Fitting a nanobody to a YCII domain-containing protein

How can a binder cover hydrophobic side chains without stranding the charged ones beside them? That is the problem posed by a largely helical site on the YCII domain-containing protein from a Rubrivivax bacterium. Every complex here is a computer model, and every binding outcome a prediction drawn from it.

Target: MKEFILFMYNDALNAEAANDGEKWDNYFSNLHATGRFDGGSFIGLGLKFQKGQADQMSETDMDGIIRVRAESMAEAKVFLIGNPTYEAGGTVEIRELPRDE

Starting nanobody: QVQLVESGGGVVQAGGSLRLSCAASGSLEGIPVVAWYRQAPGNVRRLVAAISSRGALTNYEDSVRGRFTISRDNAENTVSLQMNSLKPEDTAIYYCNVIEDDEEDPRLEESWGQGTQVTVSS

Predicted starting complex, target first:
Amino acid sequence: MKEFILFMYNDALNAEAANDGEKWDNYFSNLHATGRFDGGSFIGLGLKFQKGQADQMSETDMDGIIRVRAESMAEAKVFLIGNPTYEAGGTVEIRELPRDE
Amino acid sequence: QVQLVESGGGVVQAGGSLRLSCAASGSLEGIPVVAWYRQAPGNVRRLVAAISSRGALTNYEDSVRGRFTISRDNAENTVSLQMNSLKPEDTAIYYCNVIEDDEEDPRLEESWGQGTQVTVSS
Repeated sequence: MKEFILFMYNDALNAEAANDGEKWDNYFSNLHATGRFDGGSFIGLGLKFQKGQADQMSETDMDGIIRVRAESMAEAKVFLIGNPTYEAGGTVEIRELPRDE
Repeated sequence: QVQLVESGGGVVQAGGSLRLSCAASGSLEGIPVVAWYRQAPGNVRRLVAAISSRGALTNYEDSVRGRFTISRDNAENTVSLQMNSLKPEDTAIYYCNVIEDDEEDPRLEESWGQGTQVTVSS
């Protein structure tokens, strides 16, 4: 069983649907029921720091993360069903979080 | 490549039931995900339900949750979608789909059937 992270981006065609609290409540309720949910968070404003450079505001339009367990990327795609960002035409990026052996 | 053939579509009154079947030409064993999509006229194809290789993970679009049940029979190389309490908004072409990983290529590969029409009248 591998771990994957979903990055939600603030680029949905239907922003009201993407930010609908009831749709998010339903999505998380279904996600909990799978037993595959490992937590998530909104991502707010941020700063970027680089040695020898001035601090900069983060310019990413990423606004949330969700971690799930799945056996493969194909299986992880199943979690897009009902995801409010995805269903509203927004971008959801899925990456594997590698585990130690 | 897996070839997929859907069946079981038809015309049914609202509140009725239909069972869709998808027969695969090759083994479904080891196939990570089999899914049903649907496409209403003038709309994009949308994911309706999905089931993992061992059936341990299922997921459904909210509008069909509790009414539709996806199942898979690896011995018969078939996937089914039991559709209960059908509504006119369920009218669409339903497509069977297989989603595969490649260990050396991050891109997912998908195989599609030709579709079967479901029409739900009031």

Numbering is sequential along each chain. Mutations always belong to the binder, whose binding loops are CDR1, CDR2 and CDR3. Each design is built on and compared with the template, the best design so far.

Problem: What happens to binding with P32N+A50E+L57N?

Solution: It likely falls sharply, and no reliable pose emerges. In the template, P32 in CDR1 rests on target A74, while in CDR2 A50 meets target V78 and L57 covers target T34, E75, V78 and F79. Polar replacements probably suit these largely hydrophobic contacts poorly.

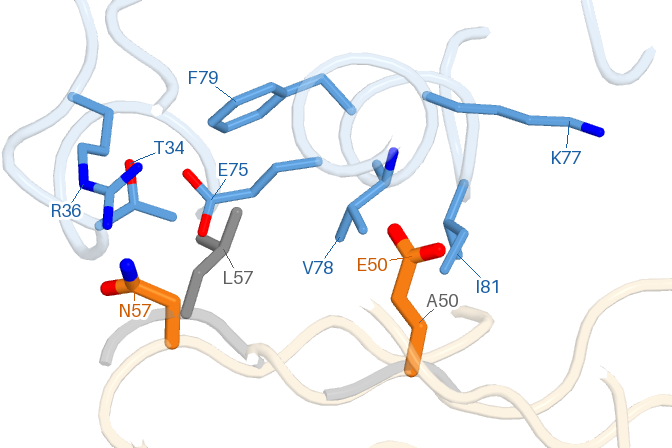
L57N and A50E laid onto the template's pose near target T34, E75, V78 and F79, with old side chains gray, new ones orange and target residues blue. Throughout, dashed lines are the polar contacts of just the one model drawn; only those that persist from model to model count as bonds in the text.

Problem: Does S52A+A56R+D101G outperform the template?

Solution: No, predicted binding is on par, so the template stays. In CDR2, A52 still touches target E75, while R56 loses alanine's faint contact with target R36. In CDR3, glycine gives up D101's hydrogen bonds to target S72 and the backbone of M73 and A74. New bonds from binder S53 to target R36 and E75 may compensate.

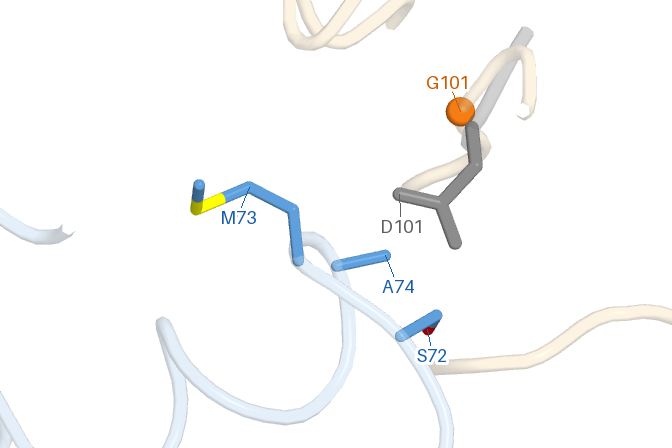
D101G beside target S72, M73 and A74.

Problem: Is A50G+S53T+L108S a stronger or weaker candidate?

Solution: Much weaker, the model suggests, with no dependable pose. Binder S53 has no steady contact to lose, but glycine removes the methyl facing target V78. Serine probably cannot replace CDR3's L108 against target M73, A74 and K77.

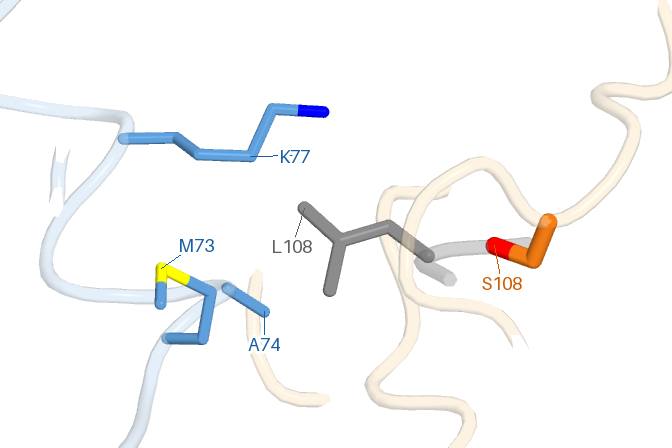
L108S beside target M73, A74 and K77.

Problem: How does N59V+D101T+L108W look for binding?

Solution: Very poor in the prediction, and the pose is uncertain. CDR2's N59 hydrogen-bonds to the backbone of target V78 and I81, which valine's side chain cannot do. Threonine drops D101's charge, and tryptophan may crowd L108's place.

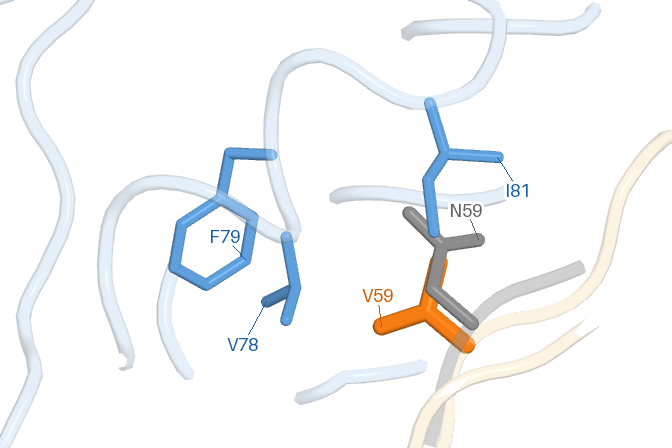
N59V beside target V78, F79 and I81.

Problem: How is binding affected by A56S+I99L+D105T?

Solution: Positively, by prediction, and this becomes the template. S56 gains a hydrogen bond to target R36. In CDR3, L99 keeps isoleucine's contact with target A74 and also reaches K77, although binder E110 loses its salt bridge to that lysine. Position 105 has no steady contact either way, so the first two mutations are the likelier contributors.

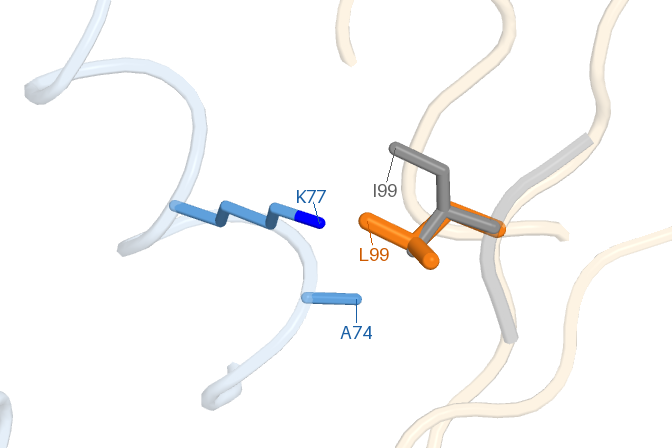
I99L beside target A74 and K77.

Problem: What happens to binding with P32R+L57I+L108F?

Solution: It likely drops steeply, leaving no trustworthy pose. Arginine puts a long charged chain against target A74. The other two mutations stay hydrophobic but alter the shapes fitted to target V78 and M73, so hydrophobicity alone may not suffice.

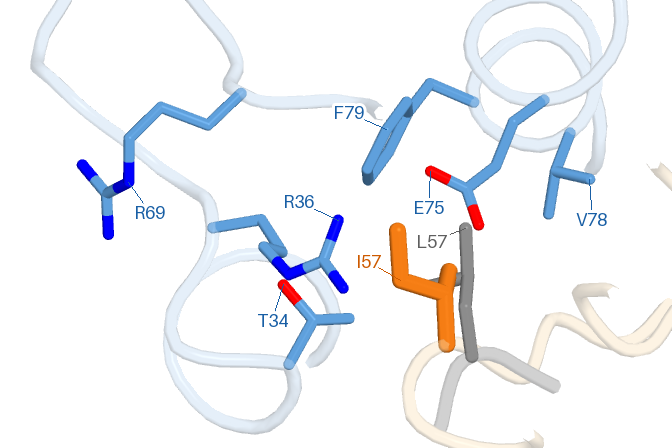
L57I near target T34, E75, V78 and F79.

Problem: Does S56W+N59V+L99V outperform the template?

Solution: No, it is predicted to underperform badly. W56 only grazes target R36, V59 touches target V78 and I81 without asparagine's backbone bonds, and the shorter V99 no longer reaches target K77. Binder L57 also loses target V78. The return of E110's salt bridge apparently cannot offset this.

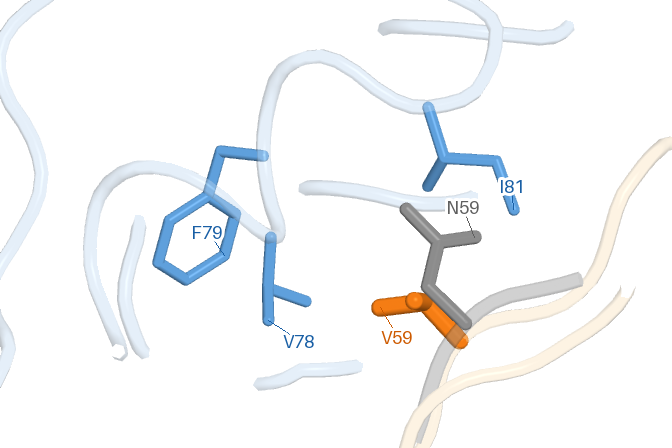
N59V beside target V78, F79 and I81.

Problem: Is G55K+S56R+L99I a stronger or weaker candidate?

Solution: Weaker, the model suggests. CDR2 position 55 makes no steady contact before or after. R56 trades the hydrogen bond for a glancing approach to the like-charged target R36, and I99 loses target K77, which binder E110 regains. Undoing both recently gained contacts plausibly explains the decline.

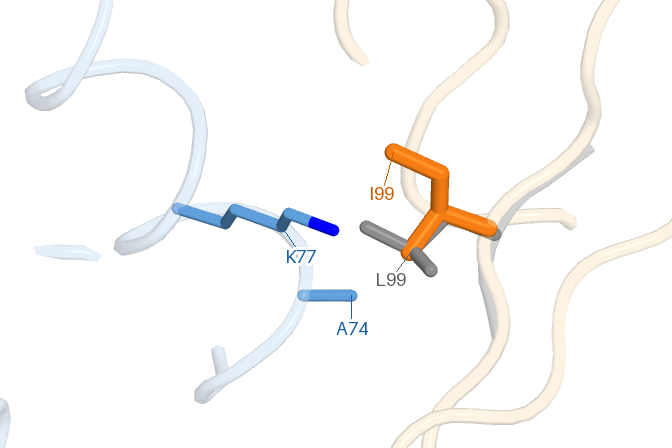
L99I beside target A74 and K77.

Problem: How does L57F+N59F+D101S look for binding?

Solution: Very poor, with no settled pose predicted. Two aromatic rings may overfill the space along target V78, F79 and I81, and serine may be too short to reproduce D101's hydrogen bonds.

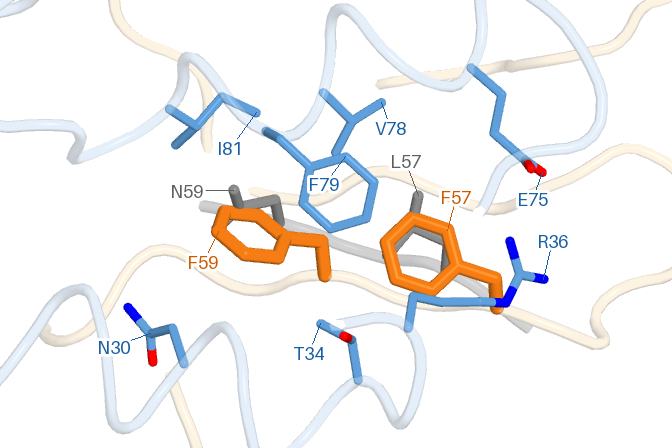
L57F and N59F near target T34, V78, F79 and I81.

Problem: How is binding affected by P32S+L99Y+L108K?

Solution: Very negatively, by prediction. Y99 keeps leucine's contacts with target A74 and K77, but S32 only brushes A74, and K108 leaves target M73 and A74. Binder D101 also loses its hold on A74, suggesting that these neighbors support one another.

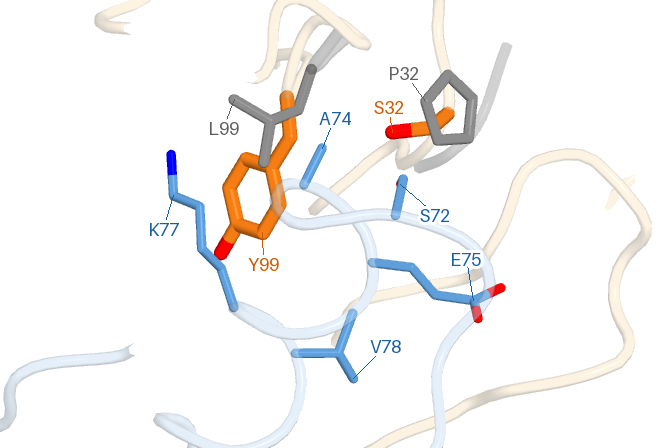
L99Y and P32S near target S72, A74 and K77.

Problem: What happens to binding with A50E+N59F+D101Y?

Solution: It likely falls a long way, and the pose is unresolved. Glutamate brings charge against the hydrophobic target V78, while bulky rings replace two side chains that bond to the target's backbone. Any of these could be responsible.

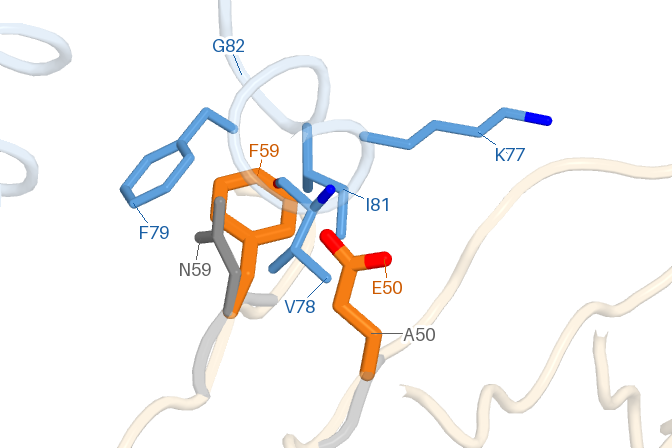
N59F and A50E laid onto the template's pose near target V78, F79 and I81.

Problem: Does R54L+S56L+D101K outperform the template?

Solution: No, it is predicted to fall far short, with no convincing pose. The CDR2 leucines can form neither R54's salt bridge with target E71 nor S56's bond to target R36. Lysine at 101 cannot accept hydrogen bonds as aspartate does.

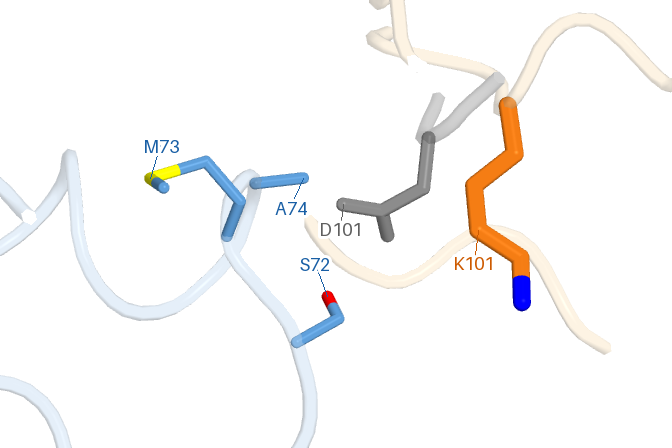
D101K laid onto the template's pose beside target S72, M73 and A74.

Problem: Is G55S+N59G+P106G a stronger or weaker candidate?

Solution: Stronger, the model suggests, and it becomes the template. The contacts do not explain why. G59 gives up the bonds to target V78 and I81, S55 makes no steady contact, and CDR3's G106 loses proline's faint touch on target M73. Binder V33 and A50 also lose target A74 and V78, respectively. Asparagine's bonds thus appear dispensable.

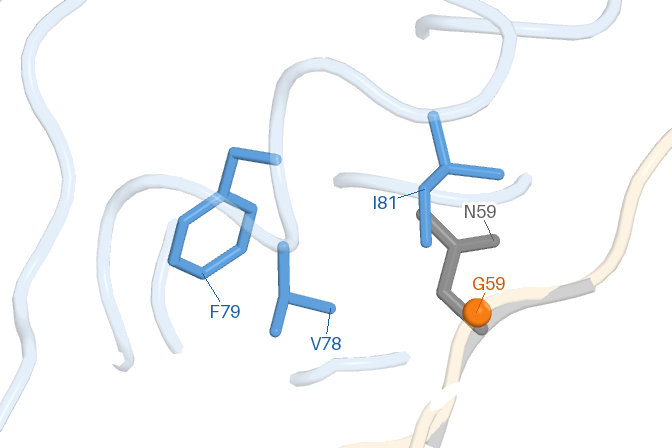
N59G beside target V78, F79 and I81.

Problem: How does L28I+V34A+R54D look for binding?

Solution: Promising: predicted binding improves, making this the template. Neither CDR1 position, 28 or 34, steadily touches the target before or after. R54 has no steady partner by now, and D54 sits near the like-charged target E75, normally a liability. The contacts leave this gain unexplained.

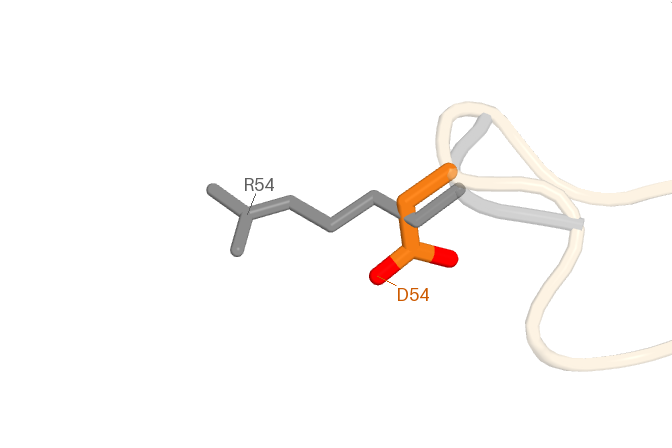
R54D, with no target residue close enough to be drawn.

Problem: How is binding affected by S56G+L99Y+D101E?

Solution: Very negatively, by prediction. G56 loses target R36, and the longer E101 forfeits aspartate's hydrogen bonds, merely skimming target M73 and A74. Y99 adds a bond to A74's backbone, and binder S52 and S55 gain bonds to target E75, with S55 also reaching R36, but these seem insufficient.

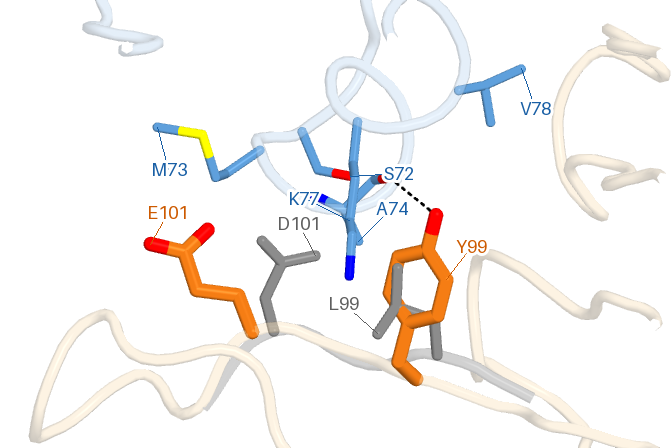
L99Y and D101E near target S72, M73, A74 and K77.

Problem: What happens to binding with P32H+D101F+L108W?

Solution: It likely plunges, with no credible pose. All three original side chains touch target A74, and three aromatic replacements probably crowd it while removing D101's hydrogen bonds.

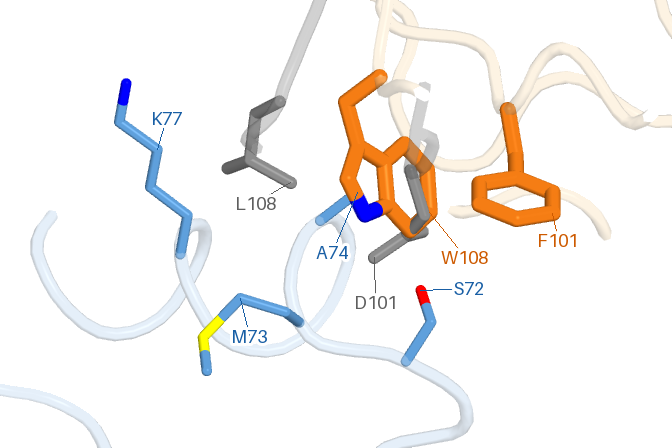
L108W and D101F laid onto the template's pose near target S72, M73 and A74.

Problem: Does S56Q+L57V+D101L outperform the template?

Solution: No, it is predicted to do far worse, and its pose is unreliable. Glutamine may be too long to bond with target R36 as serine does, and valine too short to cover target T34, R36, E75, V78 and F79 as leucine does. Leucine at 101 resembles aspartate in shape, but its side chain cannot hydrogen-bond.

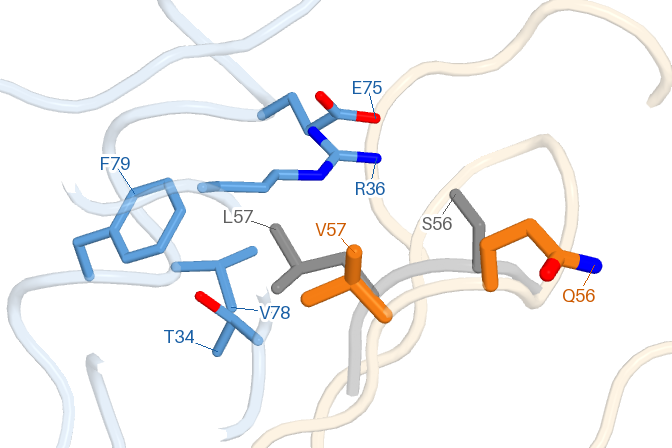
L57V and S56Q laid onto the template's pose near target T34, R36, V78 and F79.

The best design overall combines A56S+I99L+D105T, G55S+N59G+P106G and L28I+V34A+R54D. It has a confidently modeled interface and is predicted to bind far better than the start.

Final nanobody: QVQLVESGGGVVQAGGSLRLSCAASGSIEGIPVAAWYRQAPGNVRRLVAAISSDSSLTGYEDSVRGRFTISRDNAENTVSLQMNSLKPEDTAIYYCNVLEDDEETGRLEESWGQGTQVTVSS

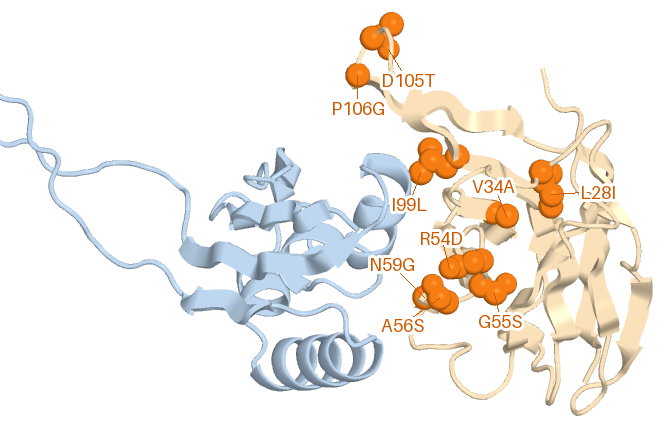
The final complex, with the target pale blue, the binder pale orange and side chains that differ from the start as orange spheres.

What does this target want? Mutations always come in threes here, so each preference is an inference. The predictions favor compact hydrophobic side chains over the helical patch: binder L57 across target T34, R36, E75, V78 and F79, and binder P32, L99 and L108 around target A74. Every design that replaces P32, L57 or L108 fares far worse. Binder V33 and L47, never varied, add contacts with target V78 and I81.

At the edges, the predictions favor short hydrogen-bonding side chains: S56 for target R36, and D101 for target S72 and the adjoining backbone. Only glycine replaces D101 without a predicted loss, and new bonds form elsewhere when it does. The predictions also favor alanine at binder position 50 and glycine over valine or phenylalanine at 59. They disfavor aromatic rings around target A74, charges against the hydrophobic patch, and swaps of the interface leucines even for similar residues.